# An antibody Fv against the co-chaperonin GroES

A loop tyrosine of the bacterial co-chaperonin GroES marked the site, lying where the heavy and light chains of the starting antibody Fv both met the target. Everything said here about binding, structures and outcomes alike, came from computational prediction rather than measurement.

Target sequence: MMADKLNVTPLHDRVIVKPAPAEEKTSSGLIIPDTAKEKPQRGTVVAAGPGKKDEPVTVKEGDTVLYGKYAGTEIQIDGNDYLIMRESDILAIV

Starting design: VH: QVQLQQPGTELVNPGASLKMSCKTSGYTSIRSEIHWVKQTPGQGLEWIGAIDLKSGDISYSQKFKGKATLTTDTSSSTAYMQLSSLTSEDSAVYYCARPQSADQTYWGQGTSVTVSS VL: QIVLTQSPSSLAVSVGEKVTLSCKSSQSLFDSLEQKNYLAWYQQKSGRSPKLLLHWASERASGVPDRFTGSGSGTDFTLTISSVKAEDLAVYYCQQFYDDLWTFGGGTKLEIK

In silico complex, binder last:
């Protein structure tokens, strides 16, 4: 079995997301003036915590998710940039 | 640690243009927007616009369209704002700011611009 | 298009008093998809850059003392300082980014008697 894996396991309901490349997010020349609402961002779940006893995390590695522009905290792992966030910061699986 | 470096003071003549810089630390991050804010002495904060250091995407406040021009030099991690046709009403402190997360926005120390006669 | 109206424009209080500052938006800042209000509060001391106090209307930024609390949703927001200290002398701004641009309120100047 060969699986690419991140050598970090999030705790509880934390999820690590790799943001989609900038060119996939750009559809026009303007980012901010989208009707006073921030456009959701897209990314791939690269690691997910186990959740809590009665509240397991439902997103899983490989899922493509939408999240808010300011969701999560930037972390760097092995020279690569990721976001770590709570599952509740994820708006949808797409 | 992220820092935003701005020149401290600029004294300029009416009618001239001024291009000021906002140099970020050399760390490339997921959130790379630089926002510009005007503050006149004793007055409130006014948003001018924003530019994304990676994509070059730009947005402007309606009030500052035609007055301000935002550009970037990605190789040096520097954002620029040019103010055109300067008048005494342009005398202000100009900040750049970099939102990193909901919890954290970094601000430059501000460039104090004085338009003299 | 979004206008933020802060009140009062200034006030003076004694150390230890409770302070309540108002910020009213001409349009709702609540995003039902994210379940968050796009409202921040800033503190600016004379000669200094603005400092983020609260984000998402009520969540304190790192290092901000718990005497600073935020409340409200939609169009009406409040910053409360439960027991004012001398170092709280500053101008306080609310800020939104739910519109297609950042908007700042006019500020409330807090003075210590």
């Amino acid at each position: 079995m060969m699986a690419d894996k991140l050598n970090v396991t999030p705790l509880h309901d934390r999820v690590i997301v790799k943001p989609a490349p900038a060119e996939e997010k750009t559809s026009s020349g303007l980012i901010i003036p989208d009707t006073a609402k921030e456009k959701p961002q897209r990314g791939t779940v690269v690691a997910a915590g186990p959740g809590k006893k009665d509240e397991p995390v439902t997103v899983k590695e490989g899922d493509t998710v939408l999240y808010g522009k300011y969701a999560g905290t930037e972390i760097q792992i092995d020279g690569n940039d990721y976001l770590i966030m709570r599952e509740s910061d994820i708006l949808a699986i797409v | 640690q992220v820092q935003l470096q701005q020149p401290g003071t600029e004294l300029v003549n009416p009618g001239a243009s001024l291009k000021m810089s906002c140099k970020t630390s050399g760390y490339t991050s997921i959130r790379s927007e630089i926002h510009w804010v005007k503050q006149t002495p004793g007055q409130g904060l006014e948003w001018i616009g924003a530019i994304d250091l990676k994509s070059g995407d730009i947005s402007y406040s309606q009030k500052f369209k035609g007055k301000a021009t935002l550009t970037t030099d990605t190789s040096s991690s520097t954002a620029y704002m040019q103010l055109s046709s300067l008048t005494s009403e342009d005398s202000a402190v100009y900040y750049c700011a970099r939102p990193q997360s909901a919890d954290q926005t970094y601000w430059g120390q501000g460039t104090s611009v004085t338009v003299s006669s | 298009q979004i206008v933020l109206t802060q009140s009062p424009s200034s006030l003076a209080v004694s150390v230890g008093e409770k302070v309540t500052l108002s910020c009213k938006s001409s349009q709702s800042l609540f995003d039902s998809l994210e379940q968050k209000n796009y409202l921040a509060w800033y503190q600016q001391k004379s000669g200094r850059s603005p400092k983020l106090l609260l984000h998402w209307a009520s969540e304190r930024a790192s290092g901000v003392p718990d005497r600073f609390t935020g409340s409200g949703s939609g169009t009406d927001f409040t910053l409360t300082i439960s027991s004012v200290k001398a170092e709280d002398l500053a101008v306080y701004y609310c800020q939104q980014f739910y519109d297609d641009l950042w908007t700042f309120g006019g500020g409330t100047k807090l003075e210590i008697k």

Numbering ran sequentially along each chain, without an antibody scheme. The tyrosine, target Y70, initially touched heavy R31 and light W56 and F97. Heavy I30 rested on the target's strands, heavy E33 paired with target K69, and the light chain met target L91 and the loop carrying A36, K37 and E38.

## Around the target tyrosine

The first mutant combined light D31K and D100G. D31 had rested against target K37, while D100 had no steady partner. With these changes, predicted binding came out about equal to the start, which remained the current lead. The pose shifted, light K31 and G100 grazed target E38 and Y70 respectively, and light Y38 left target E38. An acid at light 31 seemed dispensable here.

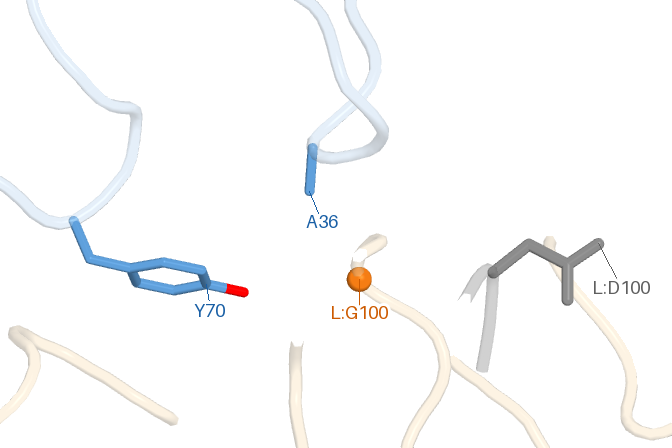
Light D100G near target A36 and Y70, with the old binder laid onto the new pose, the old side chain gray, the new one orange and the target blue. In every panel, a dashed line is a polar contact in that particular model; a bond that most other predictions lack is treated as absent in the text.

Heavy R31K came with light Y38H. The arginine had hydrogen-bonded to the backbone of target K69, A71 and G72 and touched Y70; the tyrosine had met target E38. When both were applied, binding was expected to persist about unchanged. In a shifted pose, the lysine still reached target A71 and G72 and its backbone bonded to E74, while the histidine skimmed E38. Another long, positive hydrogen-bond donor could apparently stand in for arginine.

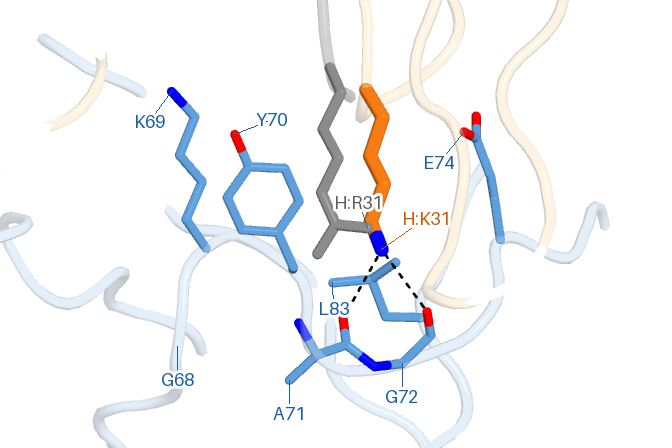
Heavy R31K beside target G68 to G72, E74 and L83.

Heavy Y27I and E33D replaced a tyrosine without steady contacts and the glutamate paired with target K69. It seemed that they left predicted affinity about where it was. Heavy I27 found no partner and D33 kept the salt bridge, suggesting that charge mattered more than length.

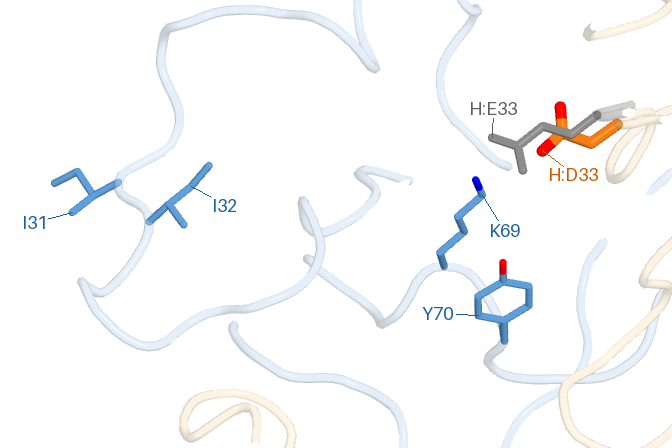
Heavy E33D with target I31, I32, K69 and Y70.

Heavy R31Q and H35M altered the arginine along target K69 to G72 and a histidine with no regular target contact. Modelled binding came out weaker than for the current lead. No reliable pose emerged, so contacts could not explain this. Losing the positive charge may have hurt, but the methionine could also have been responsible.

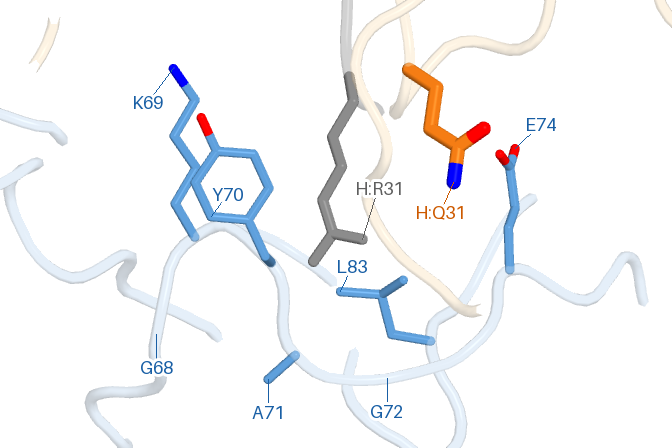
Heavy R31Q with target G68 to G72, E74 and L83.

Light F97D put an acid in place of a ring that leaned on target Y70. With it applied, binding was predicted to hold roughly steady. The aspartate only brushed Y70, light W56 and Y38 lost their contacts, and heavy R31 gained target L83. This ring apparently contributed little overall.

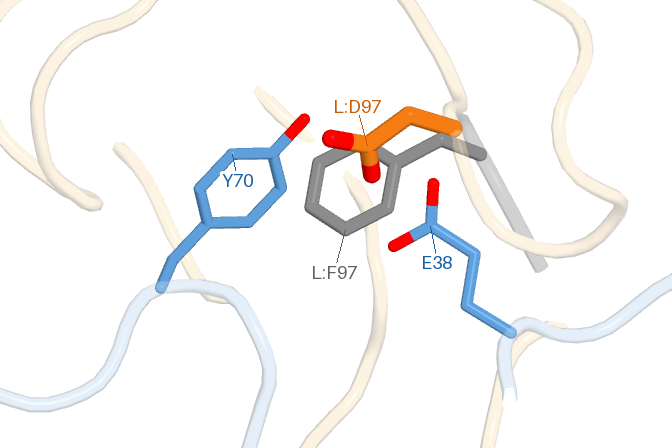
Light F97D near target E38 and Y70.

## The target's K37 and E38

Light Y38F and D100V removed the hydroxyl from the ring beside target E38 and the charge from an unengaged position. The pair appeared to raise predicted affinity, and this mutant became the current lead. The pose shifted, setting light F38 against target K37 and light V100 against target E38, while light E34 gained a salt bridge to K37. Heavy R31 picked up target L83 but lost its bond to G72. Removing an acid near target E38 may have eased repulsion, though neither change was tested alone.

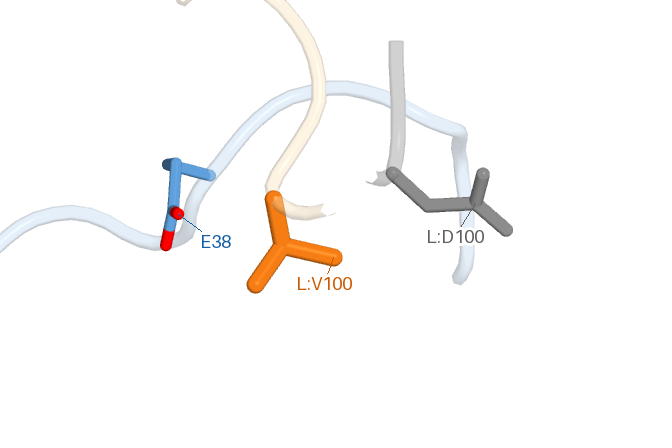
Light D100V beside target E38, with the old binder overlaid on the new pose.

Light D31N and F38A changed side chains that both lay against target K37. With them, computed binding came out weaker than for the current lead. Neither replacement held a steady contact and light E34 lost its salt bridge, although heavy R31 regained target G72. The lysine probably benefited from a ring along its hydrocarbon stem and acids near its charged tip.

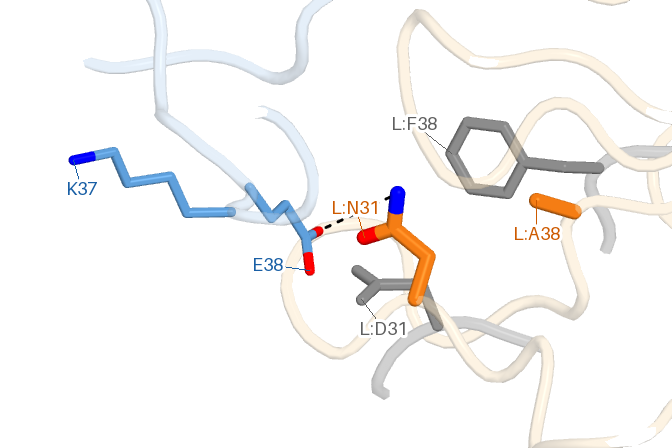
Light D31N and F38A with target K37 and E38.

Heavy S101R was paired with light F38I. The serine had grazed target Y70, G72 and T73, and the phenylalanine had supported K37. When these were applied, binding was expected to weaken. The arginine merely brushed target Y70 and T73, and light 31, 34 and 38 all lost target K37. Light E34 now sat near target E38, a likely repulsion that new contacts with target P40 and K69 apparently did not offset.

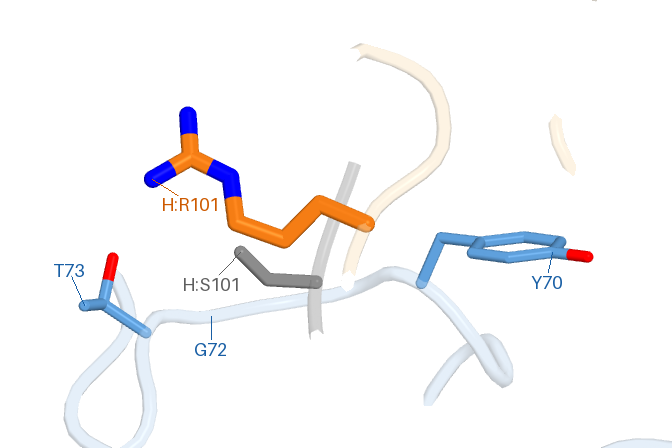
Heavy S101R near target Y70, G72 and T73.

## The target's strands and the end of light CDR3

Heavy I30F and light W102I changed the isoleucine lying on target P19, E74, D81, Y82 and L83 and a tryptophan at the fringe of Y70. They seemed to leave predicted affinity lower. Heavy F30 kept the same partners, light I102 had none, and light V100 gained a backbone bond to target A36. The contacts offered no clear explanation.

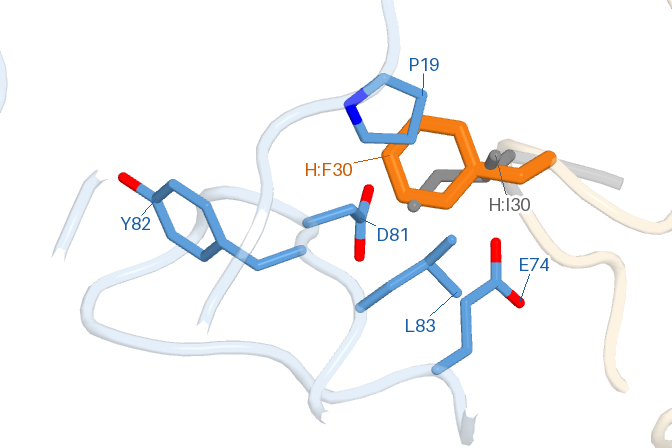
Heavy I30F against target P19, E74, D81, Y82 and L83.

Light L101F enlarged a residue that had no lasting contact with the target. Modelled binding came out about level with the current lead. The phenylalanine also found no partner, presumably because the target was out of reach.

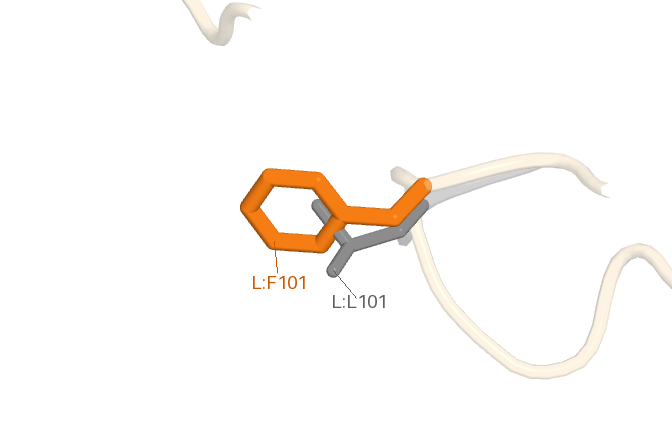
Light L101F, with no target residue near enough to draw.

Light L33M and W102I replaced a leucine against target L91 and the tryptophan skimming Y70. With both applied, binding was predicted to stay much the same. The methionine kept the hydrophobic contact, the isoleucine made none, and heavy R31 regained target G72. Tolerance of W102I here hinted that the bulky heavy F30 had caused the earlier loss.

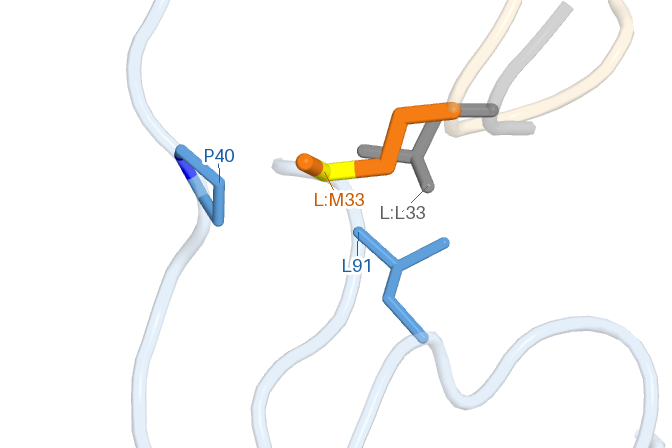
Light L33M beside target P40 and L91.

## The target loop from D34 to E38

Light D99N neutralized an aspartate that only grazed target A36 and E38. It appeared to leave predicted affinity higher, and was carried into the current lead. The asparagine hydrogen-bonded to the backbone of target D34 and A36, while light Q1 engaged target D34 and light I2 and Q27 reached target T35. An amide can donate hydrogen bonds to backbone carbonyls, as a carboxylate cannot, which probably explained the gain.

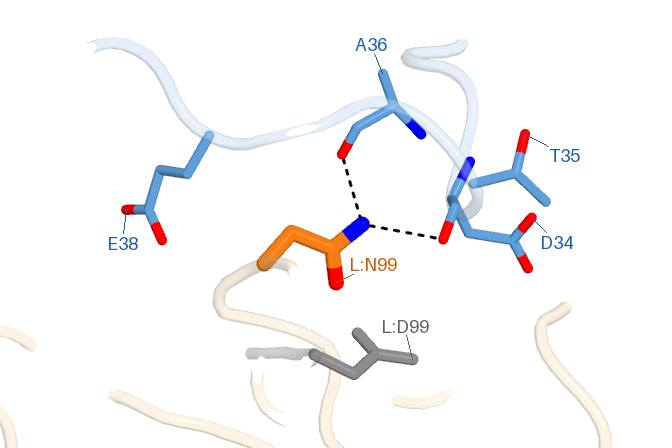
Light D99N with target D34, T35, A36 and E38.

Light F38P replaced the ring against target K37. With this change, computed binding came out weaker than for the current lead. The proline made no steady contact and light E34 lost its salt bridge, though light N99 gained target E38. The ring may have held K37 in place for that bridge; proline could also have distorted the backbone.

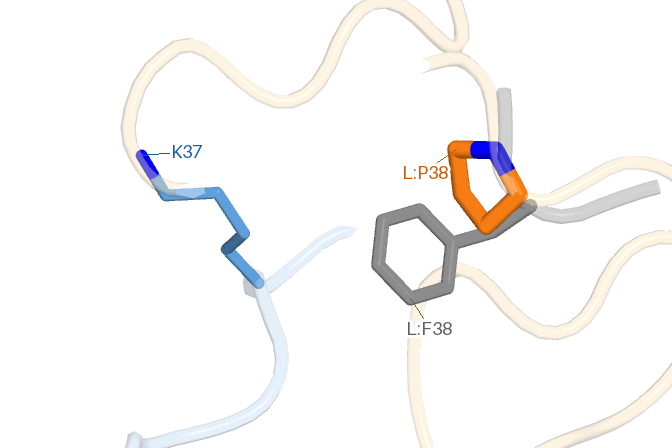
Light F38P near target K37.

Light E34L and F38W changed the glutamate that bridged to target K37 and touched L91, along with the ring beside K37. When they were applied, binding was expected to weaken sharply. No dependable pose was available to interpret. Leucine could not form a salt bridge and tryptophan may have been too large, but their effects could not be separated.

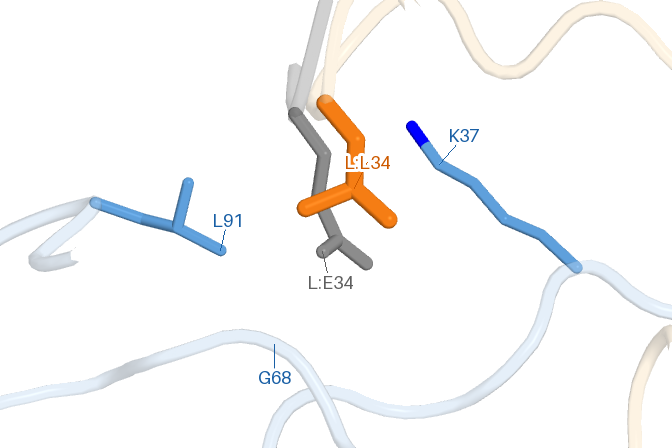
Light E34L with target K37, G68 and L91.

Heavy D57G removed a side chain resting on target K25, and light E34Q neutralized the partner of target K37. Together they seemed to lower predicted affinity. The glycine scarcely reached K25, and the glutamine kept only target L91. Light D31 took over the bridge to K37, but light F38 lost that lysine, so the substitute arrangement may have been poorer. The heavy change could also have contributed.

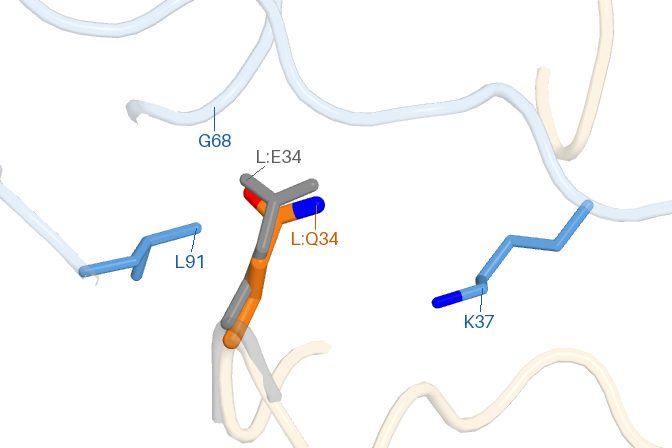
Light E34Q with target K37, G68 and L91.

Heavy A102P accompanied light N99D. The alanine had brushed target Y70, and the asparagine had bonded to the backbone of target D34 and A36. Modelled binding came out far weaker than for the current lead. The aspartate only skimmed that loop, and light Q1 lost its bond. The proline met target G72 and light V100 leaned on E38, but heavy P99 and R31 lost target Y70 and L83 respectively. Losing the amide probably hurt, perhaps compounded by a stiffened heavy loop.

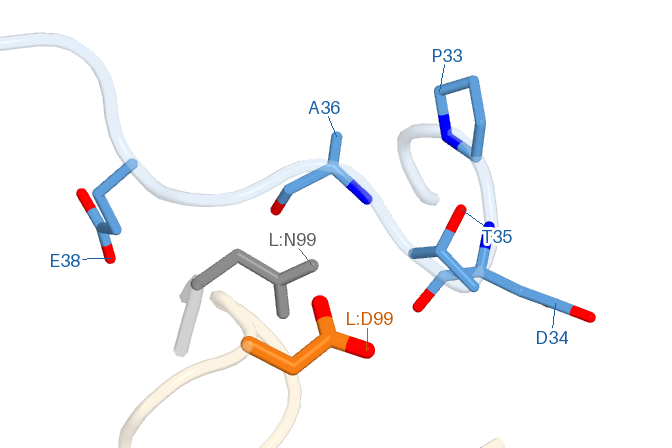
Light N99D beside target P33 to A36 and E38.

## The third CDRs and heavy CDR1

Heavy T28G was combined with light L101F. The threonine had grazed target E74, and the leucine by now rested on target D34. With both applied, binding was predicted to strengthen, and this mutant became the current lead. Light F101 lay against D34, and heavy G28 brushed target E74 and D81. Heavy S29 gained a backbone bond to D81, while heavy Y27 released target Q76 and D81. Glycine may have let its loop settle, or the ring may have helped now that the target was within reach.

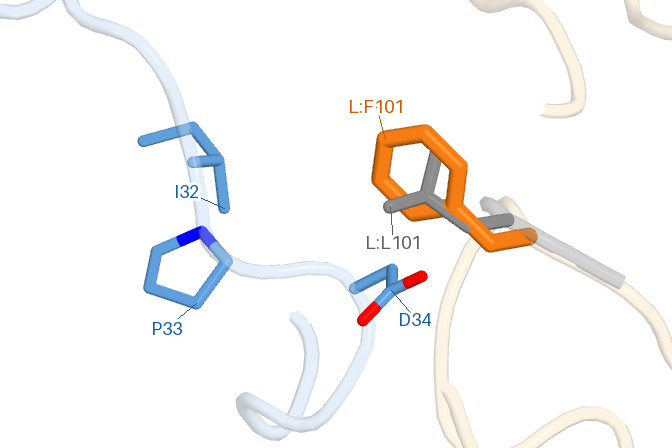
Light L101F with target I32, P33 and D34.

Heavy A102V enlarged the alanine at the edge of target Y70. It seemed to leave predicted affinity about where it was, and was not kept. The valine formed a backbone-to-backbone hydrogen bond with Y70, apparently with little net benefit.

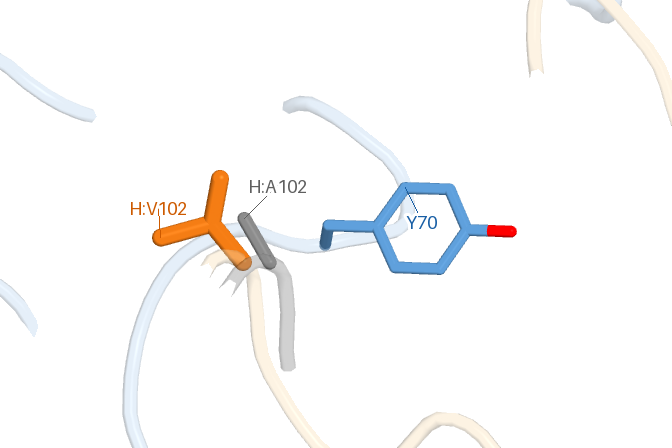
Heavy A102V beside target Y70.

## The whole interface

The best design carried heavy T28G and light Y38F, D99N, D100V and L101F. It was predicted to bind far better than the start, with a confidently modelled interface.

Final design: VH: QVQLQQPGTELVNPGASLKMSCKTSGYGSIRSEIHWVKQTPGQGLEWIGAIDLKSGDISYSQKFKGKATLTTDTSSSTAYMQLSSLTSEDSAVYYCARPQSADQTYWGQGTSVTVSS VL: QIVLTQSPSSLAVSVGEKVTLSCKSSQSLFDSLEQKNFLAWYQQKSGRSPKLLLHWASERASGVPDRFTGSGSGTDFTLTISSVKAEDLAVYYCQQFYNVFWTFGGGTKLEIK

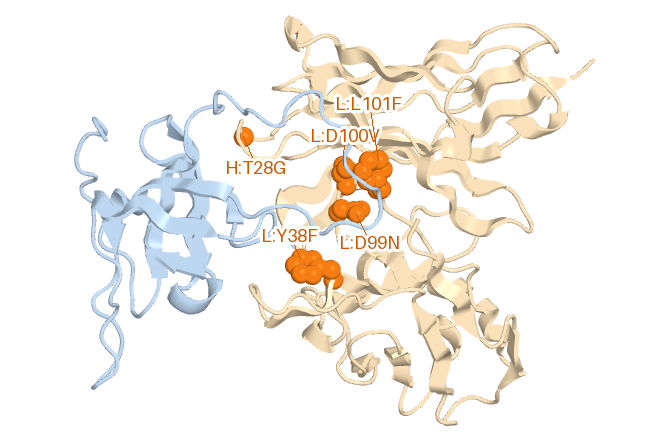
The final complex, with the target pale blue, the binder pale orange and side chains that differed from the start as orange spheres.

On the light chain, the predictions favored a close hold on the target loop from D34 to E38. That meant an amide at light 99 for the target backbone, and phenylalanine at light 38 with acids at 31 and 34 around target K37. Light Y98, V100 and F101 lined the same loop, and leucine or methionine at light 33 covered target L91.

On the heavy chain, they favored isoleucine at 30 on the target's strands, with S29 bonding alongside, a long positive side chain at 31 for the backbone around target Y70, and either acid at 33 for target K69.

The clearest things to avoid were aspartate at light 99 and proline at light 38. Alanine, isoleucine or tryptophan at light 38, an uncharged light 34, and heavy F30, Q31 or P102 also accompanied weaker predicted binding, though only in paired changes.